Design review of a minibinder against an AbiEii/AbiGii family toxin

A phenylalanine on a target loop marks one end of this binding site, beside a mostly helical surface that mixes nonpolar and charged side chains. The target is a nucleotidyl transferase AbiEii/AbiGii toxin family protein from Actinomycetes, or possibly one domain of it. Every structure and binding effect described here is a computational prediction, and none is measured.

Target sequence: MQAAEKLHAYSRTYEGGRVSSRAKDLVDLALIAHLFTLDADQLRRAIEDEFAARATHKKPQHLPPSPEQWREPFGQLAAAVGLDRDLDVGRGAAAAMFDPILKHQIQAGTWSPETQQWTNITTS

Starting binder, 75 residues: SSAARRILRRAIRELAEILRRARGRGDEDFTRRLRAAAVRILAQYDIDNREDALELRSAMTDLIEEYLERRRRRR

Predicted complex (target, then binder):
């Protein structure tokens, strides 16, 4: 599942950490939040499977923060693909989708890319 | 579909050519040309398959990121 793979890439810690590479990973998560209808149970399972199969780092308990140094490269990448240039808007979209799953706040539901909300939810 | 996949591959090649030809020129020109190409490709092919739309846009961000990294390394 592409969403799980992109979360895994975004959450990875690099020893020399290149800033623009990390900003690109957030753009991909924001794109998924705007393009995909997702099932909460399917997303949770895919994330668990991805981090088990590629155990380079632990599954995060929330979407890791986006450092301020990403602001310029994120703005350039996001604008090119039709997203809001504001880093905080992009991170907010990705977090709205992933955090309820990572924090175990919902058990079931459907992500709506149109409304940017989990719908038909069952809380945990 | 195989037709949609063929279109996507052609689109990615066109975007990669923009990166190759942008060496040493301004970031604004590169971004403008890439955005214009992406708009044209999305409109021309009516890409409504969500996976292909993600793949195209993700490939675009890969190419832009490579360009920006080349610029940063030059200092």
């Amino acid at each position: 599942m592409q969403a799980a793979e992109k979360l895994h890439a975004y959450s990875r810690t690099y020893e020399g950490g290149r800033v623009s590479s990390r900003a690109k990973d957030l753009v991909d998560l924001a794109l998924i939040a705007h393009l995909f209808t997702l099932d909460a149970d399917q997303l949770r399972r895919a994330i668990e499977d991805e981090f088990a199969a590629r155990a380079t780092h632990k599954k995060p308990q929330h979407l890791p923060p986006s450092p301020e140094q990403w602001r310029e490269p994120f703005g350039q990448l996001a604008a090119a693909v039709g997203l809001d240039r504001d880093l905080d808007v992009g991170r907010g979209a990705a977090a709205a989708m992933f955090d309820p799953i990572l924090k175990h706040q919902i058990q079931a539901g459907t992500w709506s890319p149109e409304t940017q909300q989990w719908t038909n939810i069952t809380t945990s | 579909s195989s037709a949609a996949r063929r279109i996507l591959r052609r689109a990615i090649r066109e975007l990669a050519e923009i990166l190759r030809r942008a060496r040493g020129r301004g970031d604004e020109d590169f971004t403008r040309r890439l955005r214009a190409a992406a708009v044209r490709i999305l409109a021309q092919y009516d890409i409504d398959n969500r996976e292909d739309a993600l793949e195209l846009r993700s490939a675009m961000t890969d190419l832009i990121e490579e360009y920006l990294e080349r610029r940063r390394r030059r200092r």

The starting binder engages mainly through helix 3, which runs from target Phe36 past Leu31, Val81 and Leu77 and makes polar contacts with target Lys24, Asp28 and Arg18. Each candidate makes one binder mutation in the best design so far.

Candidate 1. Leu54Arg replaces a helix 3 leucine that packs against target Gln2, Leu31, Ile32 and Phe36. With this mutation, the binder's predicted hold on the target loosens greatly. The variant has no reliable docked position, probably because a charged group is costly to bury in so nonpolar a patch. The starting design stays.

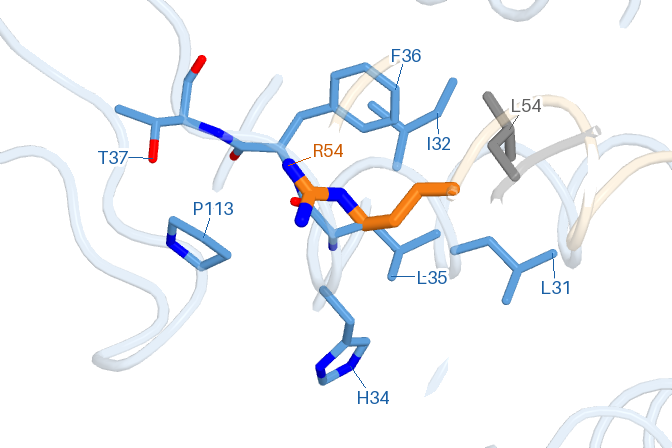
Leu54Arg laid onto the earlier pose near target Leu31, Ile32 and Phe36, with the old side chain gray, the new one orange and target residues blue. These views use one predicted model apiece and draw its polar contacts as dashes; the discussion ignores those that don't recur across predictions.

Candidate 2. Arg35Asn shortens a helix 2 residue that rests on target Ala79. Benchmarked against the starting design, the variant ranks higher for predicted binding. Asn35 only grazes target Ala79 and Ala80, while binder Glu65 gains a salt bridge to target Arg18. A small, neutral side chain may fit this edge more easily than a long, charged one. Asn35 is carried forward.

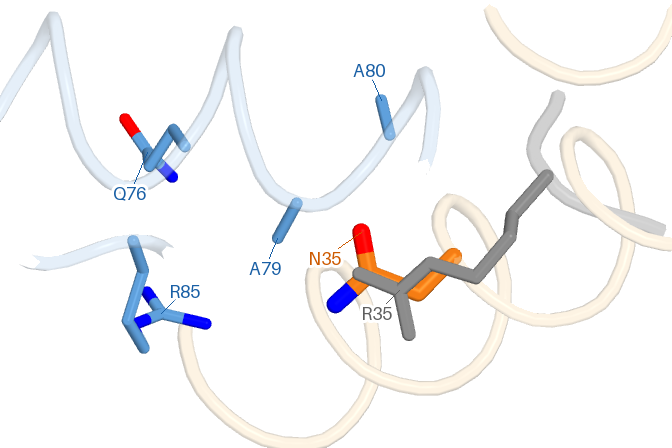
Arg35Asn with target Gln76, Ala79, Ala80 and Arg85.

Candidate 3. Ala53Leu enlarges a helix 3 residue that just brushes target Leu35. The computed effect is reduced target engagement relative to the best design so far. Leu53 does pack on that leucine, but binder Ser58 loses a backbone hydrogen bond to target Lys24. The added bulk may nudge the helix away from its polar partners. Ala53 stays.

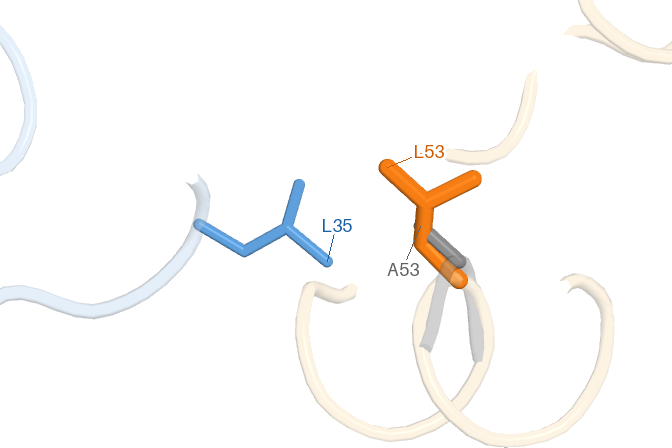
Ala53Leu beside target Leu35.

Candidate 4. Leu54Phe puts an aromatic ring where leucine touches target Gln2, Leu31, Ile32, Leu35 and Phe36. Compared with the best design so far, it is predicted to enhance affinity. Phe54 keeps those partners and also reaches target Lys6 and Asp28, and binder Ala53 now settles against target Leu35. The broad ring likely fills the patch more completely while keeping it nonpolar. Phe54 is carried forward.

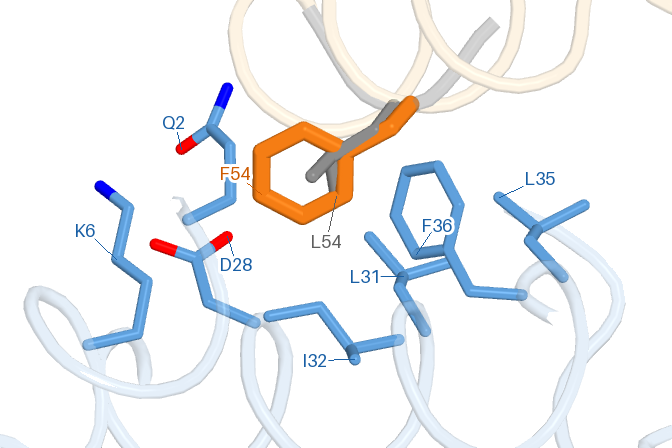
Leu54Phe among target Gln2, Lys6, Asp28, Leu31, Ile32, Leu35 and Phe36.

Candidate 5. Glu65Lys reverses the charge of a helix 3 residue that currently lies against target Lys24. In the model, the mutation appears to compromise binding severely. No dependable pose emerges. With target Lys24 and Arg18 nearby, a plausible cause is that repulsion replaces a favorable attraction. Glu65 stays.

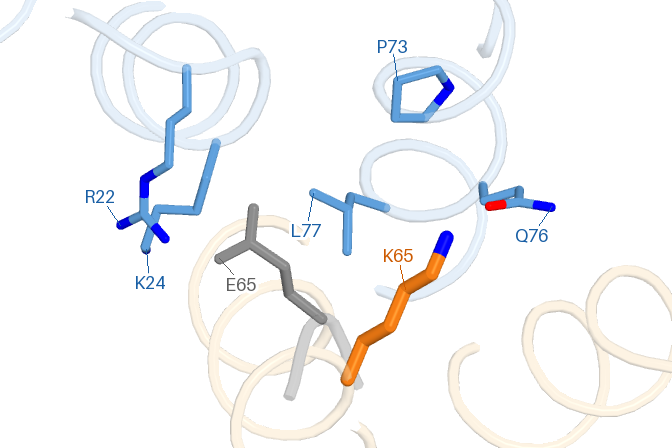
Glu65Lys laid onto the earlier pose near target Arg22, Lys24, Gln76 and Leu77.

Candidate 6. Phe54Ile exchanges the ring, whose contacts extend from target Gln2, Lys6 and Asp28 to Phe36, for a branched aliphatic side chain. With isoleucine present, the binder's hold is expected to weaken sharply. Ile54 retains target Leu31, Ile32, Leu35 and Phe36 but misses Gln2, Lys6 and Asp28, and binder Ala53 no longer packs on target Leu35. Being nonpolar is apparently not enough: isoleucine has less reach, and branching close to the backbone suits a helix less well. Phe54 stays.

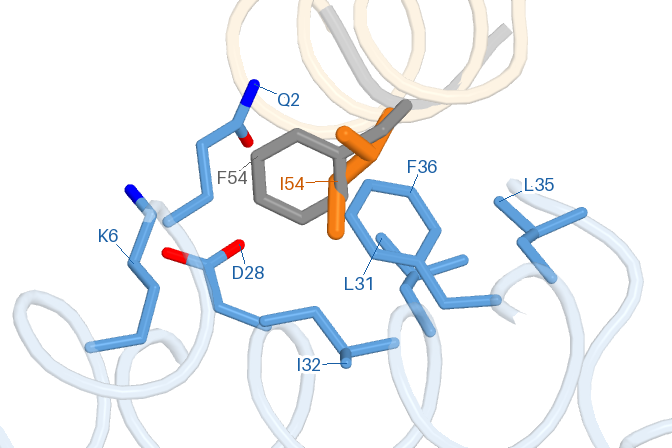
Phe54Ile with target Gln2, Lys6, Asp28, Leu31, Ile32, Leu35 and Phe36.

Candidate 7. Arg57Met removes the charge from a helix 3 residue that spans target Leu31 and Val81. Against the best design so far, the variant ranks far lower for predicted binding. The binder shifts, and Met57 lies on target Asp28, Leu31 and Ile32. New contacts form, including a hydrogen bond from binder Arg50 to target Gln42, but binder Ala38 and Leu42 leave target Ala80 and Val81. Arginine's length and polar tip may help keep the helix in register. Arg57 stays.

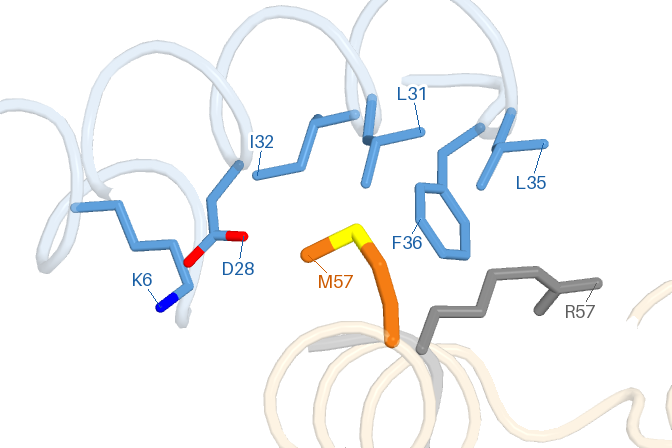
Arg57Met, with the old binder laid onto the new pose, near target Asp28, Leu31 and Ile32.

Candidate 8. Phe54His substitutes a smaller, polar ring for the one seated against target Leu31, Ile32, Leu35, Phe36 and their neighbors. Modelled target engagement is greatly reduced, and the variant cannot be placed with confidence. Histidine's nitrogens probably find too few hydrogen-bond partners here. Taken together, the variants at this position suggest a need for both size and nonpolar character. Phe54 stays.

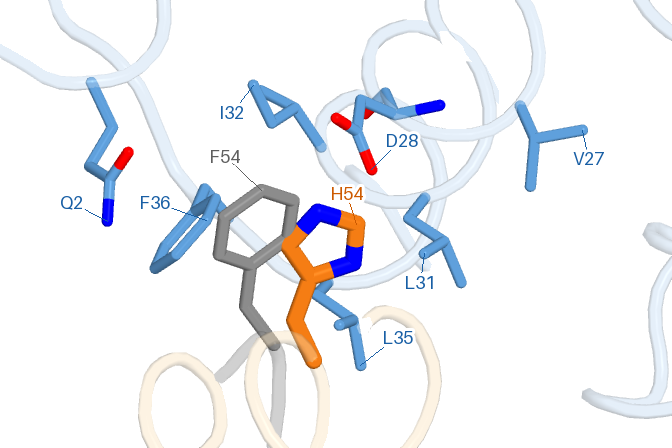
Phe54His laid onto the earlier pose near target Leu31, Ile32, Leu35 and Phe36.

Candidate 9. Arg50Pro changes a residue at the start of helix 3 that packs on target Phe36, hydrogen-bonds to the backbone of target Leu35 and forms a salt bridge with target Glu114. The mutation is predicted to raise affinity over the best design so far. Pro50 keeps the Phe36 contact and gives up both polar interactions. Proline often suits the first turn of a helix, so it may steady the backbone while offering a compact nonpolar surface to the aromatic ring. Pro50 is carried forward.

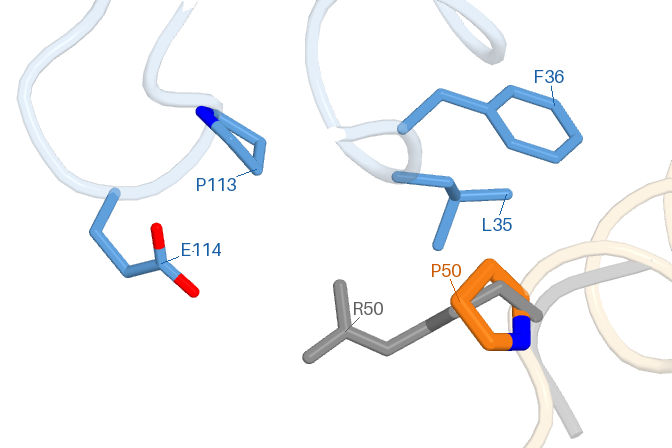
Arg50Pro with target Leu35, Phe36, Pro113 and Glu114.

Candidate 10. Leu56Phe enlarges a helix 3 residue that has no lasting contact with the target. By the calculation, it appears to boost binding. Phe56 also stays clear of the target, but binder Thr31, Asn35 and Met60 gain packing on target Ala80. Meanwhile, binder Ala38, Leu42 and Thr61 lose contact with target Ala80, Val81 and Lys24, respectively. The effect is presumably indirect, perhaps through how the binder's helices sit together. Phe56 is carried forward.

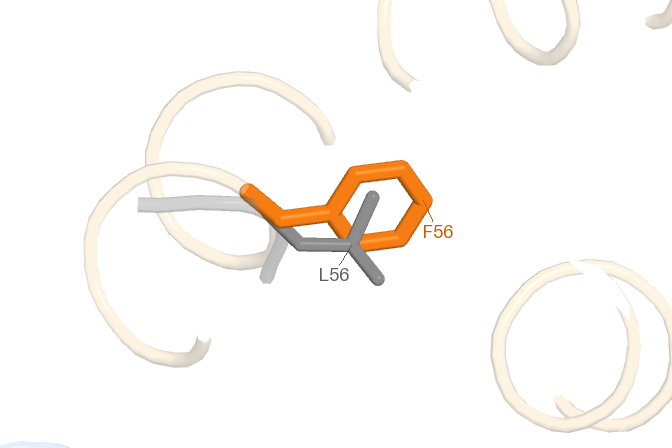
Leu56Phe, with no target residue close enough to be drawn.

Candidate 11. Ala53Leu returns, now alongside Pro50, Phe54 and Phe56, with the alanine again only skimming target Leu35. With this mutation, the predicted hold on the target stays about the same. Leu53 packs on target Leu35, while binder Arg57 loses its hydrogen bond to the backbone of target Val81. In both backgrounds, the extra packing seems to come at the price of a polar contact. Ala53 stays.

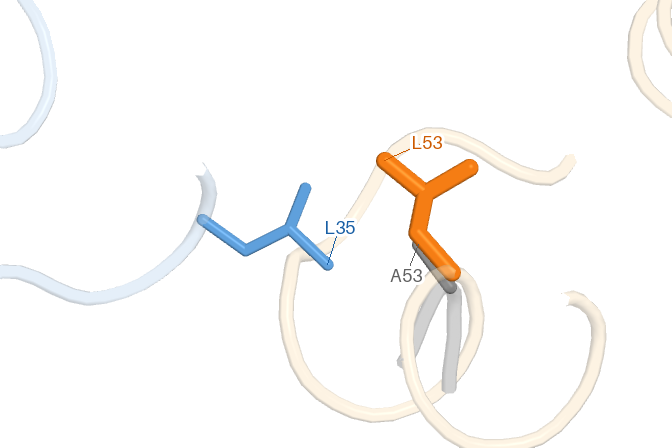
Ala53Leu next to target Leu35.

Candidate 12. Ile64Val trims a helix 3 residue that sits on target Leu77. Benchmarked against the best design so far, the variant ranks lower for computed binding. Val64 touches target Leu77 and Ala80, and binder Leu68 picks up target Gln76. However, binder Thr31 loses target Gln76 and Ala80, and binder Pro50 loses target Leu35. Isoleucine's extra carbon may set a spacing that suits the rest of the interface. Ile64 stays.

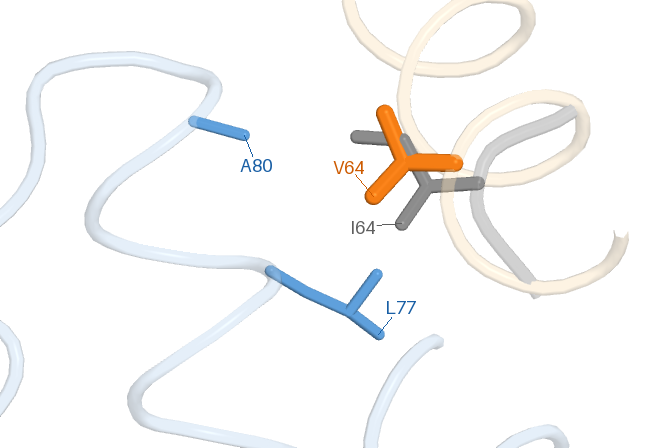
Ile64Val with target Leu77 and Ala80.

Candidate 13. Asp27Leu makes a binder loop residue nonpolar, at a position with no persistent target contact. Predicted engagement falls far below that of the best design so far. Leu27 reaches target Gln76, while binder Thr31 loses it. That exchange hardly explains so large a drop, and the aspartate may instead help shape the loop leading into helix 2. Asp27 stays.

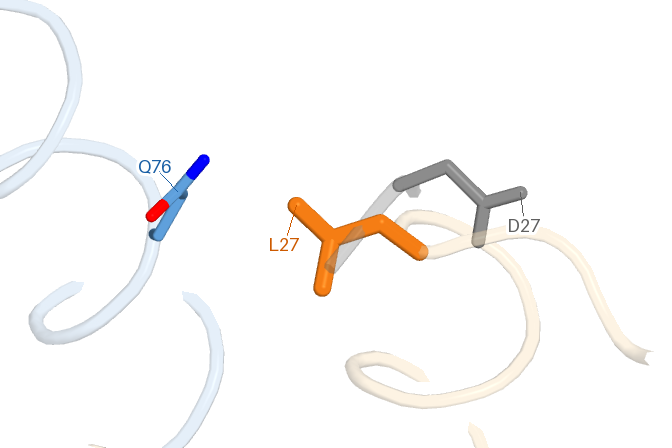
Asp27Leu beside target Gln76.

Candidate 14. Arg33Ile alters a helix 2 residue that does not regularly touch the target. It is predicted to reduce affinity substantially. Ile33 makes no steady contact either. Binder Thr61 and Glu65 gain interactions, but binder Thr31, Asn35 and Pro50 come away from target Gln76, Ala80 and Leu35, respectively. The contacts give no clear cause, though isoleucine may support helix 2 less well than arginine does. Arg33 stays.

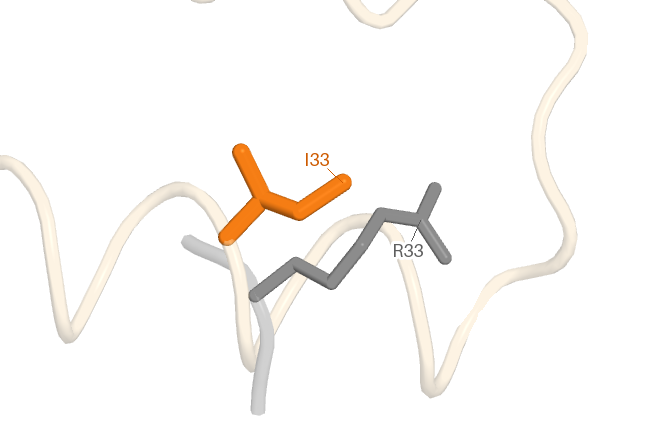
Arg33Ile, with no target residue near enough to be shown.

Candidate 15. Glu65Ala removes the acidic side chain, which in this design packs on target Leu77. The model indicates that binding is badly compromised. Ala65 sits against target Ser20, Lys24 and Leu77, and binder Phe54 and Thr61 add contacts, but binder Thr31 and Asn35 lose their packing around target Ala80. Since lysine also fares poorly here, the negative charge likely matters near this basic region, even without a persistent salt bridge. Glu65 stays.

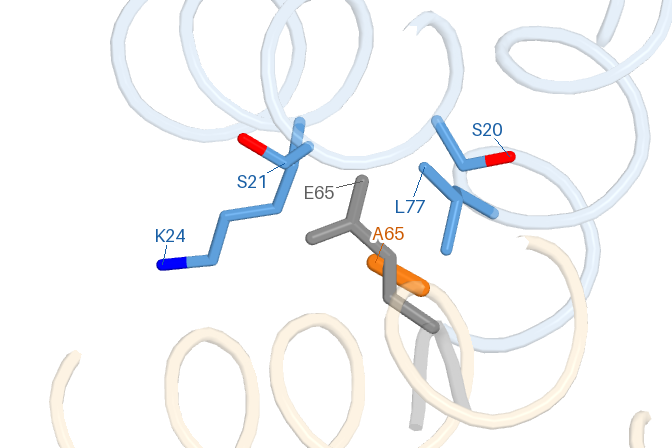
Glu65Ala with target Ser20, Ser21, Lys24 and Leu77.

Candidate 16. Met60Pro replaces a residue in the middle of helix 3 that covers target Ala80 and Val81. With proline here, the binder's modelled hold loosens drastically, and no trustworthy pose is found. Unlike Pro50 at the helix start, a mid-helix proline interrupts backbone hydrogen bonding. It probably distorts the main binding helix as well as removing methionine's packing. Met60 stays.

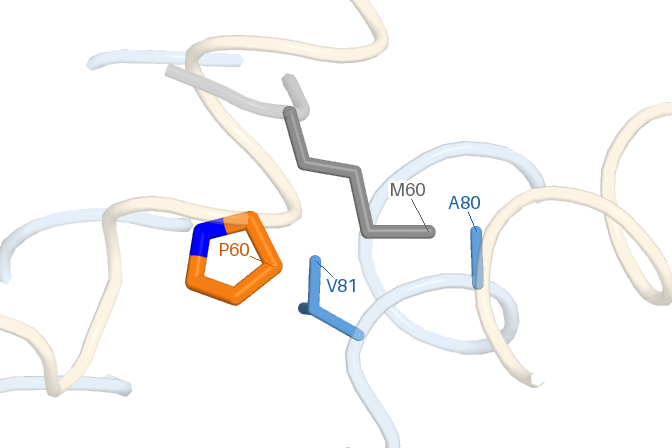
Met60Pro laid onto the earlier pose near target Ala80 and Val81.

Candidate 17. Arg72Asn shortens a residue late in helix 3 that hydrogen-bonds to target Ser20 in the starting design but now has no stable contact. The variant ranks about equally with the best design so far for predicted binding. Asn72 likewise makes no steady contact, which suggests that this position contributes little. Arg72 stays.

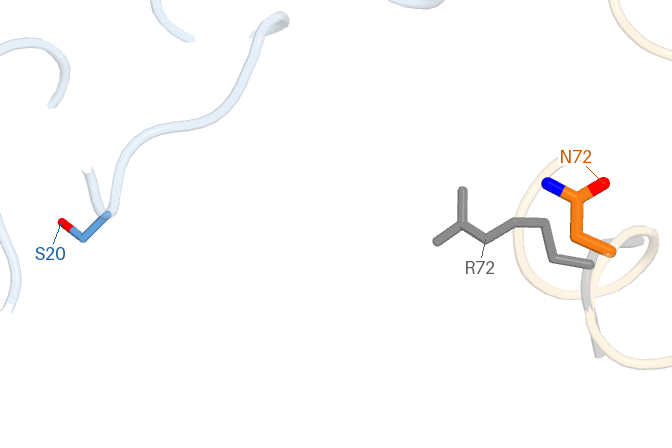
Arg72Asn near target Ser20.

The best design overall is candidate 10, which carries Arg35Asn/Arg50Pro/Leu54Phe/Leu56Phe. Its interface is modelled with confidence, and its predicted binding ranks far above that of the starting design.

Final binder: SSAARRILRRAIRELAEILRRARGRGDEDFTRRLNAAAVRILAQYDIDNPEDAFEFRSAMTDLIEEYLERRRRRR

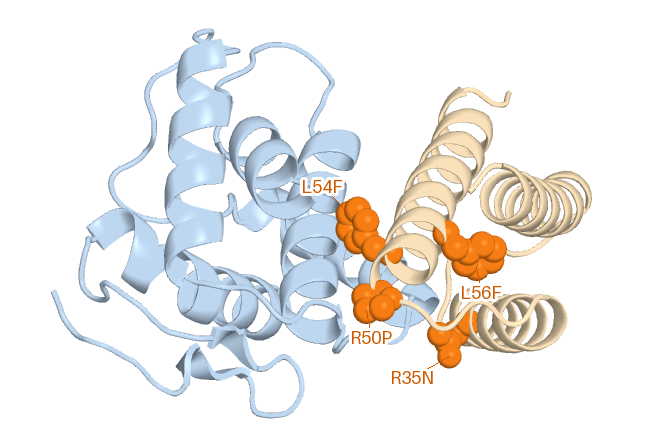
The whole final complex, with the target pale blue, the binder pale orange and the side chains that differ from the start as orange spheres.

Against this target, the predictions favor an unbroken helix 3 with a large nonpolar ring at binder position 54, set against target Leu31, Ile32 and Phe36, and proline at position 50 beside it. Further along, they favor the long, polar-tipped Arg57 at target Leu31 and Val81, nonpolar Met60 and Ile64 over target Ala80, Val81 and Leu77, and acidic Glu65 near the target's basic residues. Binder Ser58, Thr61 and Asp62 supply polar contacts to target Lys24, with Ser58 also reaching Asp28, although none of these positions is tested by mutation. A small, neutral residue suits binder position 35, and phenylalanine at 56 appears to help indirectly.

The predictions argue against charged, polar or shorter branched side chains at binder position 54, methionine at 57, proline in mid-helix, valine at 64 and loss of the acid at 65. Extra bulk at 53 brings no predicted benefit. They also disfavor nonpolar replacements for binder Asp27 and Arg33, even though neither residue steadily touches the target.